# Nanobody replacements against a *Methanobrevibacter curvatus* protein

A phenylalanine on a strand, neighbored by helices carrying both hydrophobic and charged side chains, marked the site studied on the plasmid stabilization system protein of *Methanobrevibacter curvatus*. All structures and binding outcomes described here were computed predictions, and none was measured in a laboratory.

Target sequence: MLINLKNTSYKLIFSNKSDKYLKNLKKDNKEDFNNLISKTILITKNPYDSKSLKCKFKGLKRVEYRGYRIVFYIKNKTNPPEIQILDIGLRKIVYK

Starting nanobody: EVQLQASGGGLVQAGGSLRLSCAASRSIKGYRGMGWYRQAPGKQRELVASILRLGLPIYPDSVKGRFAISRDNAENTVYLQMNSLKPEDTAVYYCNTVDMNGSDFWGQGTQVTVSS

In silico complex, binder last:
């Protein structure tokens, strides 16, 4: 785990794309919404346990969960450091 | 530069309720999110609740069903209603916002103490 200068956990930030996806998912499938939210929060506790994407997507990480894929970036140069959730969707659609 | 002022902390017995307020010094319309974090002595600061730009509330499992975040854009204020409080909720609570550029701003903390 990287040292946090202010001894805080990673800050969780959602892109506009992921925000919109989650808002629609809450209406369409509340159970999956709740599970994905819990998963994004767990990512902030152990972000380096996630698999890296292929080298052409350098710096991006992914987690697969219940048929969904979460793509995120770890931004360590901020204080506190950040987990930026870039994309969420069904695994076959989010294939970057 | 936005400044955040947190208030509403205090001492309460287990099972009780508190309502925290976080007032912003200027409009936060369009900011990526606002939220509450907490830090107990010797522990890392952790997310308690966040409300995203489009109004979506986010909670960790530890407070889900007991805490509710809400936003009043007319007053540039975010509230955290905390019900069914437990001793493990004892911490300094900090409010936070993230502007459109990804810069974050923190308020001063407010102490919440839950006695058994």
């Amino acid at each position: 785990m990287l040292i946090n200068l202010k001894n805080t956990s990673y800050k969780l930030i959602f892109s506009n794309k992921s925000d919109k996806y989650l808002k629609n998912l809450k209406k369409d499938n509340k159970e999956d919404f709740n599970n994905l939210i819990s998963k994004t929060i767990l990512i902030t506790k152990n972000p380096y346990d996630s698999k890296s994407l292929k080298c052409k997507f350098k710096g991006l990480k992914r987690v697969e969960y219940r048929g969904y894929r979460i793509v995120f970036y770890i931004k360590n140069k901020t204080n506190p450091p950040e987990i930026q959730i870039l994309d969420i969707g069904l695994r076959k659609i989010v294939y970057k | 530069e936005v400044q955040l002022q947190a208030s509403g902390g205090g001492l309460v017995q287990a099972g009780g309720s508190l309502r925290l307020s976080c007032a912003a010094s200027r409009s936060i319309k369009g900011y990526r999110g606002m939220g509450w974090y907490r830090q107990a002595p010797g522990k890392q600061r952790e997310l308690v609740a966040s409300i995203l730009r489009l109004g979506l509330p986010i909670y960790p499992d530890s407070v889900k069903g007991r805490f509710a975040i809400s936003r009043d854009n007319a007053e540039n204020t975010v509230y955290l209603q905390m019900n069914s409080l437990k001793p493990e909720d004892t911490a300094v609570y900090y409010c936070n916002t993230v502007d459109m550029n990804g810069s974050d701003f923190w308020g001063q903390g407010t102490q919440v103490t839950v006695s058994s």

Residues were numbered sequentially along each chain, without an antibody numbering scheme. In the starting model, the nanobody's CDR2 loop met that phenylalanine, target F14, and the adjacent helices. CDR3 lay against target K11 and I13, while framework residues reached target S9, S38, I41 and P80. Each design was made from, and compared with, the best one so far, called the baseline.

## 1. L54Y+L56V

In CDR2, L54 rested against target D19 and K20 and made a backbone hydrogen bond to K23, while L56 contacted target L22, K23 and F33. The double replacement was predicted to weaken binding and was dropped. The nanobody could not be placed reliably, and the effects of the larger tyrosine and the smaller valine could not be separated.

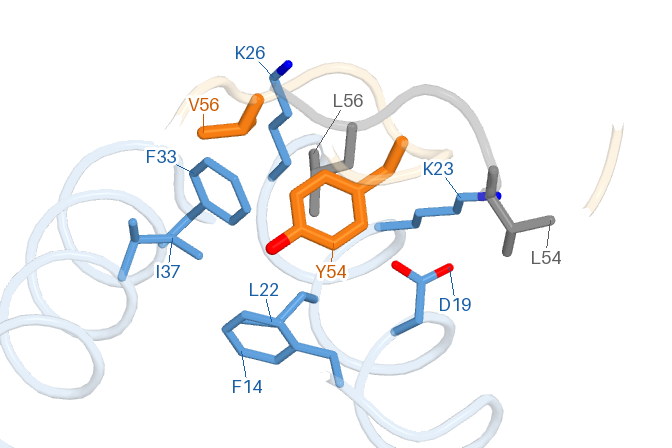
L54Y+L56V near target D19, L22, K23 and F33, with old side chains in gray, new ones in orange and target residues in blue. Each close-up shows one of several predicted models, with close polar atoms joined by dashes; the text counts only contacts that most of the models share.

## 2. D104N

D104 in CDR3 lay against target K11, close to the like charge of target E82. Its neutral counterpart, asparagine, was inferior by the score, and the starting design remained the baseline. No dependable pose emerged, but attraction to the lysine may have mattered more than repulsion from the glutamate.

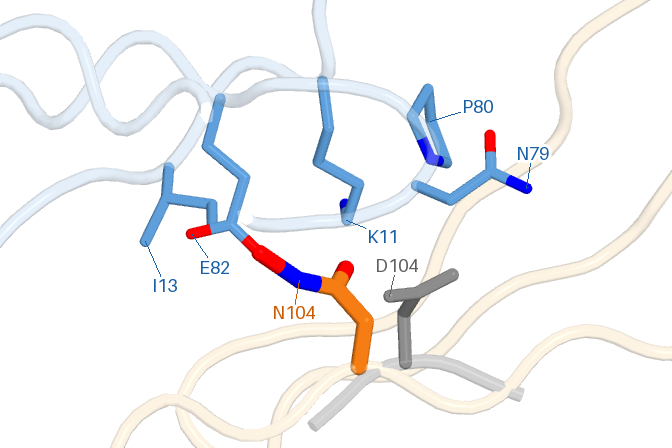
D104N with target K11, I13, P80 and E82.

## 3. L54S

Serine replaced the leucine that lay over target D19 and K20 and bonded through the backbone to K23. This was predicted to strengthen binding, and the design became the baseline.

S54 kept the bond to K23 and added backbone and side-chain hydrogen bonds to target D19. A small hydroxyl donor probably suited this charged helical surface better than leucine. Elsewhere, binder D104 gained a salt bridge with target K11, and binder Q44 met target T8. Binder R53 lost its hydrogen bond to target N16, and binder I58 its contact with target F14.

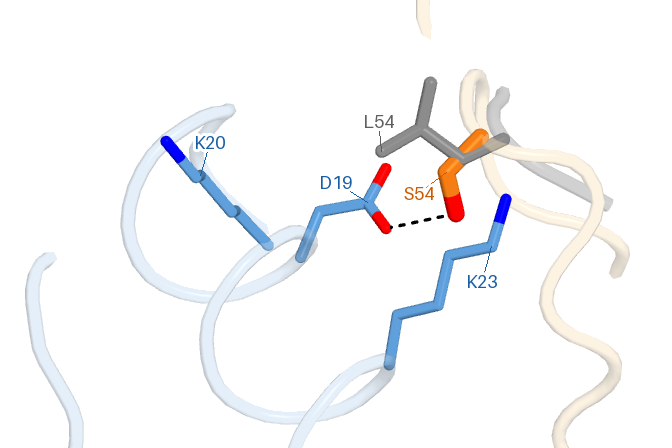
L54S beside target D19, K20 and K23.

## 4. P57W

P57 in CDR2 only grazed target K26 and F33. Tryptophan was predicted to be very harmful and was not kept. The modelled arrangement became uncertain, possibly because the bulky ring system was hard to accommodate at the edge of the interface.

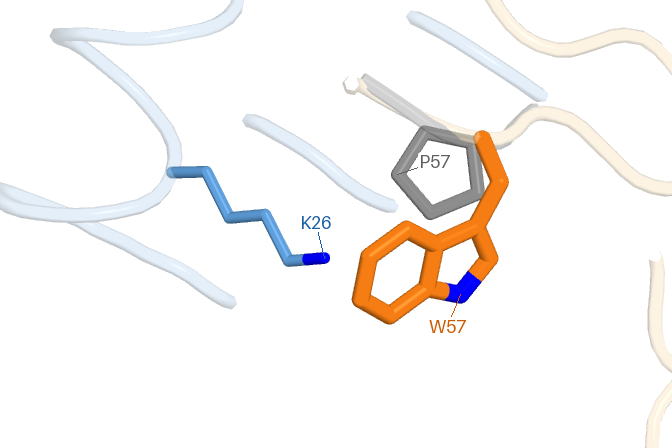
P57W next to target K26.

## 5. L56R

Binder L56 sat among target L22, K23 and F33. With arginine there, the design was far inferior by the score and was discarded. It had no reliable pose. A positive charge would plausibly fit poorly between two hydrophobic side chains and a lysine.

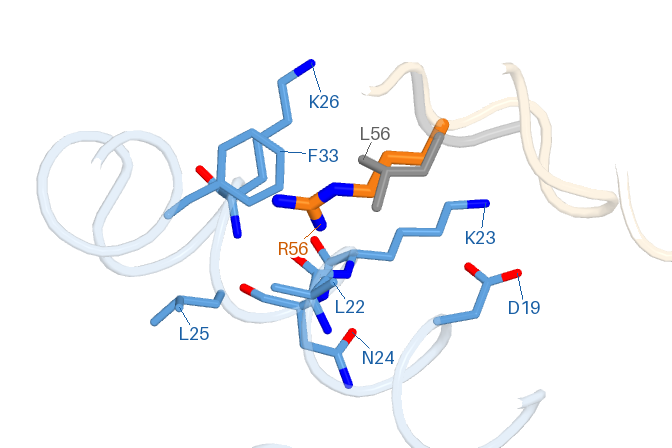
L56R laid onto the baseline pose, among target L22, K23, K26 and F33.

## 6. I58V

In the baseline, I58 of CDR2 leaned on target I37. Shortening it to valine was predicted to weaken binding, so isoleucine stayed.

V58 contacted target F14 as well as I37, and binder D104 gained packing against target K11. However, binder Q44 lost its contacts with target N7 and T8, and binder R53 lost a backbone hydrogen bond to target D19. The smaller side chain may have shifted the nanobody at the expense of contacts elsewhere.

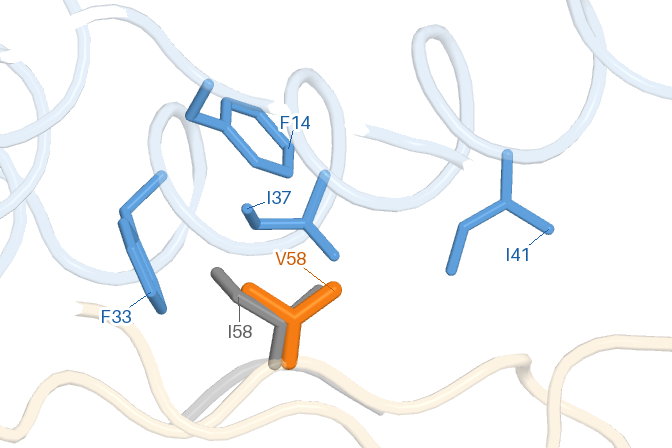
I58V with target F14, F33, I37 and I41.

## 7. D99L

D99 in CDR3 had no consistent contact with the target. Leucine was predicted to be helpful and joined L54S in the baseline. L99 also stayed clear of the target, and binder N96 lost its hydrogen bond to target K11, so the contacts did not explain the gain.

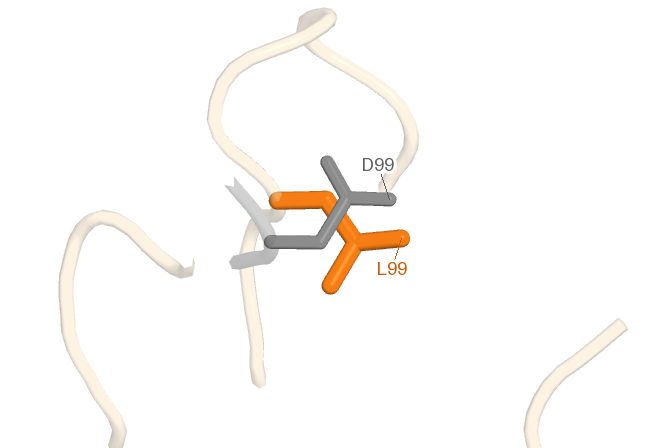
D99L, with no target residue near enough to be drawn.

## 8. L56D

Aspartate replaced the leucine nestled against target L22, K23 and F33. Predicted binding weakened sharply, and the baseline stood. The complex could not be modelled with confidence. Despite the nearby lysine, removing water from a carboxylate on this largely nonpolar patch was probably too costly.

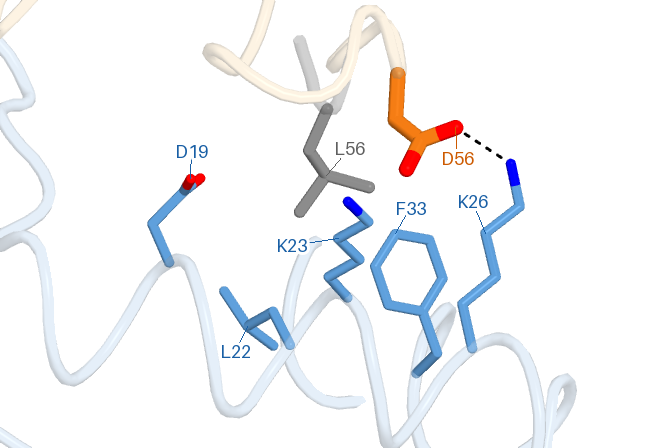
L56D among target D19, L22, K23, K26 and F33.

## 9. L56I

The same leucine, in contact with target L22, K23 and F33, was exchanged for its isomer. The design was far inferior by the score and was set aside.

I56 touched the same residues, and binder I58 gained contact with target I41. Hydrogen bonds were lost, however, between binder S54 and target K23 and between binder D61 and target S38. Side-chain shape may have altered how the nanobody sat, although the contacts did not clearly account for so large a loss.

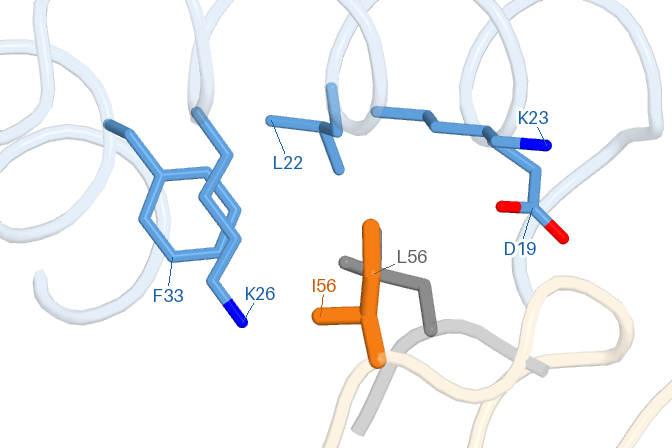
L56I facing target L22, K23 and F33.

## 10. S54D+Y59H

Binder S54 was hydrogen-bonded to target D19 and K23, while Y59, also in CDR2, brushed target I37 and I41. Together the replacements were predicted to be very harmful, and neither was retained. No trustworthy pose was obtained. Repulsion between the new aspartate and target D19 was a plausible cause, but the histidine could also have contributed.

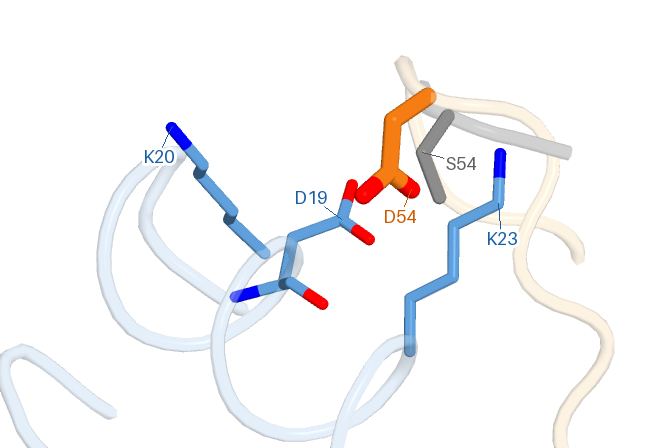
S54D laid onto the baseline pose, beside target D19, K20 and K23.

## 11. P57Y

Tyrosine took the place of the proline that lightly touched target K26 and F33. It was predicted to weaken binding and was not carried forward.

Y57 only skimmed target F33. Binder Q44 gained a hydrogen bond to the backbone of target T8, and binder E46 a salt bridge with target K45, which left the decline unexplained. As with tryptophan, a large aromatic ring may have suited this part of the loop poorly.

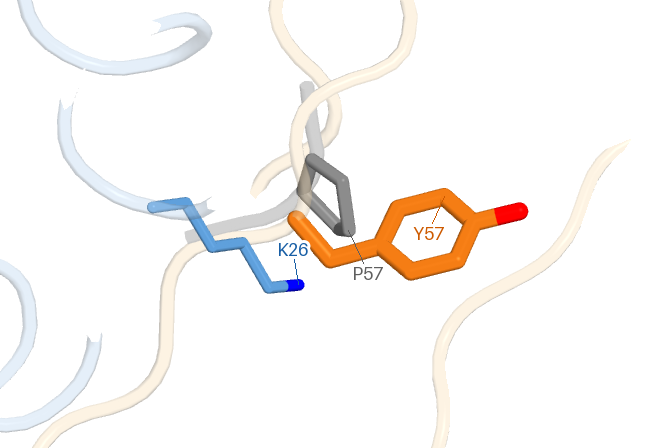
P57Y next to target K26.

## 12. Y59T

Binder Y59 made only marginal contact with target I37 and I41. The threonine design was inferior by the score, leaving the baseline unchanged. T59 kept those marginal contacts, but framework L47 no longer rested on target I41. The tyrosine may therefore have acted indirectly, by supporting neighboring binder side chains.

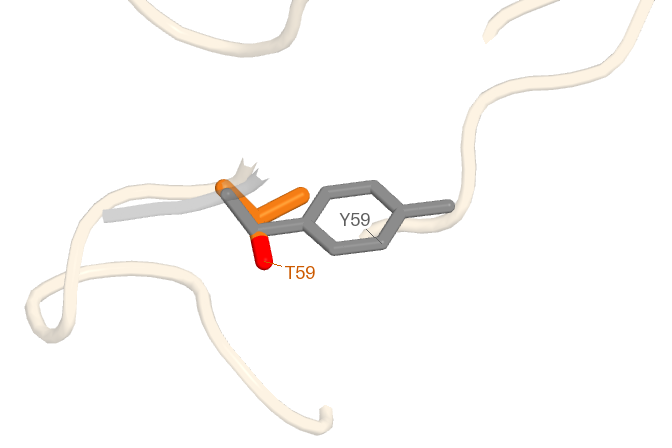
Y59T, with no target residue within drawing distance.

## 13. L52Y

L52 in CDR2 spanned target F14 on the strand and target D19 on a helix. Tyrosine was predicted to weaken binding greatly and was rejected. The nanobody's placement became uncertain, suggesting that this junction had too little room for a long, rigid aromatic side chain.

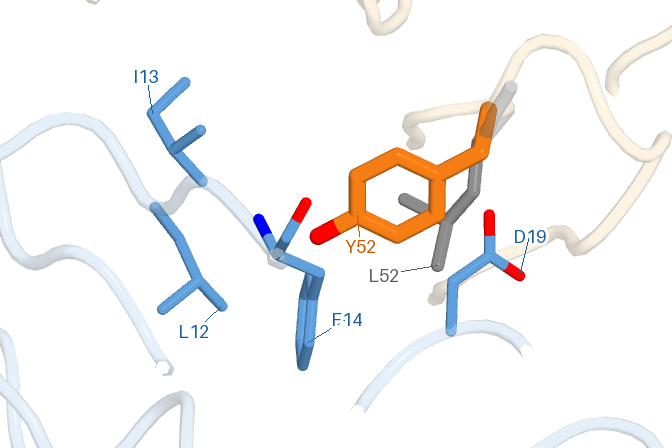
L52Y laid onto the baseline pose, with target L12, I13, F14 and D19.

## 14. R53T

R53 in CDR2 engaged target D19 through a backbone hydrogen bond. Threonine was predicted to be harmless but offered no advantage, so arginine remained. T53 made the same bond, consistent with a contact that depended little on the side chain.

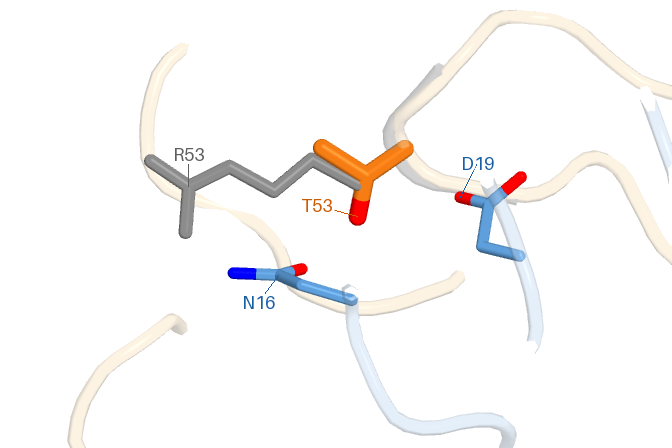
R53T near target N16 and D19.

## 15. G33Q

G33 in CDR1 had no lasting contact with the target. The glutamine design was superior by the score and became the baseline.

Q33 formed hydrogen bonds to the backbone of target L12 and F14 and lay against I13. Glutamine's amide can both donate and accept hydrogen bonds, so it probably satisfied exposed backbone groups on a strand that glycine could not reach.

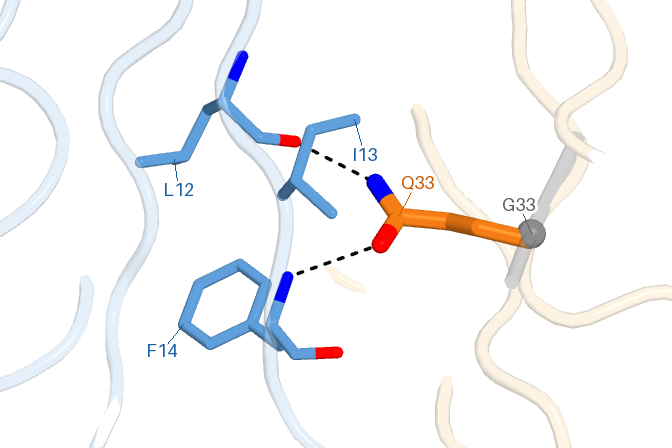
G33Q alongside target L12, I13 and F14.

## 16. L56V+P57E

Binder L56 contacted target L22, K23 and F33, and binder P57 grazed target K26 and F33. The pair was predicted to strengthen binding, and both replacements entered the baseline.

V56 kept leucine's partners, while E57 made only slight contact with target F33. Binder I58 gained contact with target I41, and binder S54 traded its backbone hydrogen bond to target K23 for packing against it. Valine may have allowed a closer fit, or glutamate may have complemented the nearby target lysines, though it formed no salt bridge. Neither could be credited alone. Valine had also appeared in the inferior design 1, with a different partner and baseline.

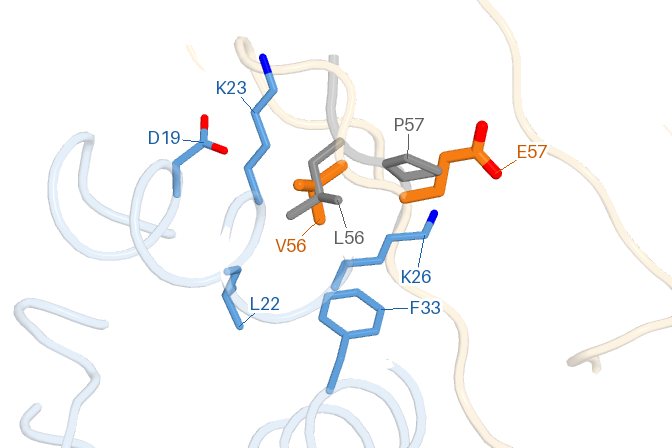
L56V+P57E with target L22, K23, K26 and F33.

## 17. R53F

Phenylalanine replaced the arginine whose backbone bonded to target D19. Predicted binding was essentially unchanged, and the baseline was kept. F53 preserved the bond, again suggesting that the main chain did the work here.

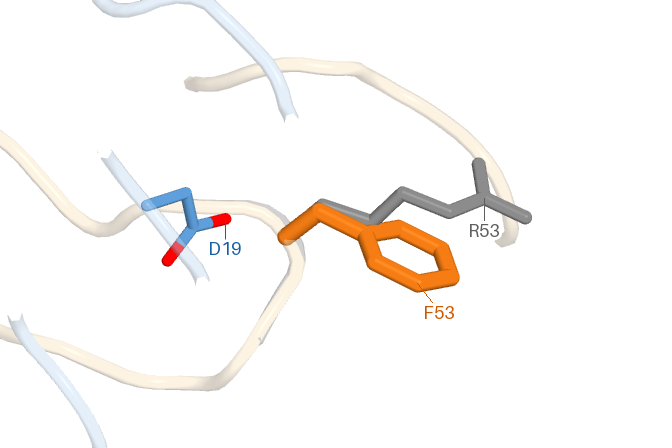
R53F beside target D19.

## 18. M100L

M100 in CDR3 just reached target N16. Leucine was about equal by the score and was not adopted. L100 made the same faint contact, as might be expected of a conservative replacement at the periphery.

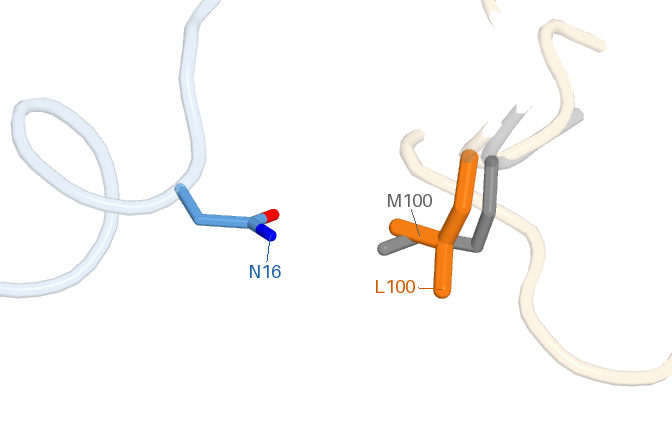
M100L near target N16.

## The final design

The best overall was design 16, which carried G33Q+L54S+L56V+P57E+D99L. It was far superior to the starting nanobody by the score, and its interface was predicted with confidence.

Final sequence: EVQLQASGGGLVQAGGSLRLSCAASRSIKGYRQMGWYRQAPGKQRELVASILRSGVEIYPDSVKGRFAISRDNAENTVYLQMNSLKPEDTAVYYCNTVLMNGSDFWGQGTQVTVSS

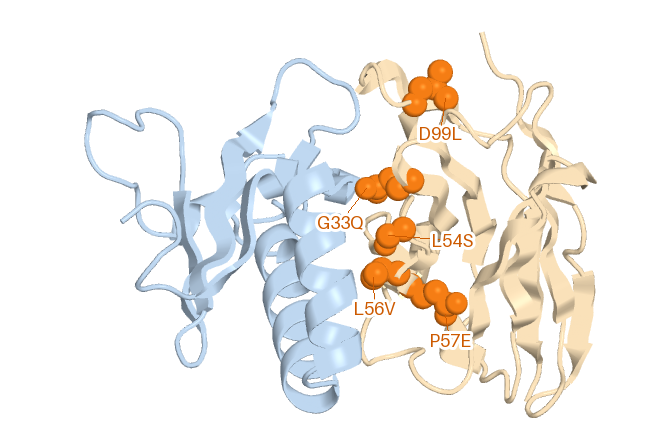
The whole final complex, with the target in pale blue, the nanobody in pale orange and side chains that differ from the start as orange spheres.

## What the predictions favored

The predictions favored an aliphatic CDR2 core, with binder L52 on target F14 and D19, binder V56 on target L22, K23 and F33, and binder I58 on target F14, I37 and I41. Position 56 accepted leucine, or valine alongside E57. Around this core, they favored a small hydrogen-bond donor at binder position 54 for target D19, and a glutamine amide at position 33 for the target's strand backbone. Aspartate was preferred to asparagine at binder position 104, opposite target K11, and leucine to aspartate at 99, for reasons the contacts did not reveal. Framework residues Y37, Q44, L47, P60, D61 and W106, with V98 of CDR3, completed the modelled interface but were never varied.

Binder positions 53 and 100 tolerated the replacements tried. The predictions argued against charge or isoleucine at 56, tyrosine at 52, large aromatic rings at 57, and trimming I58 to valine or Y59 to threonine. Tyrosine and aspartate at 54 also warranted caution, although each was tested only as part of a pair.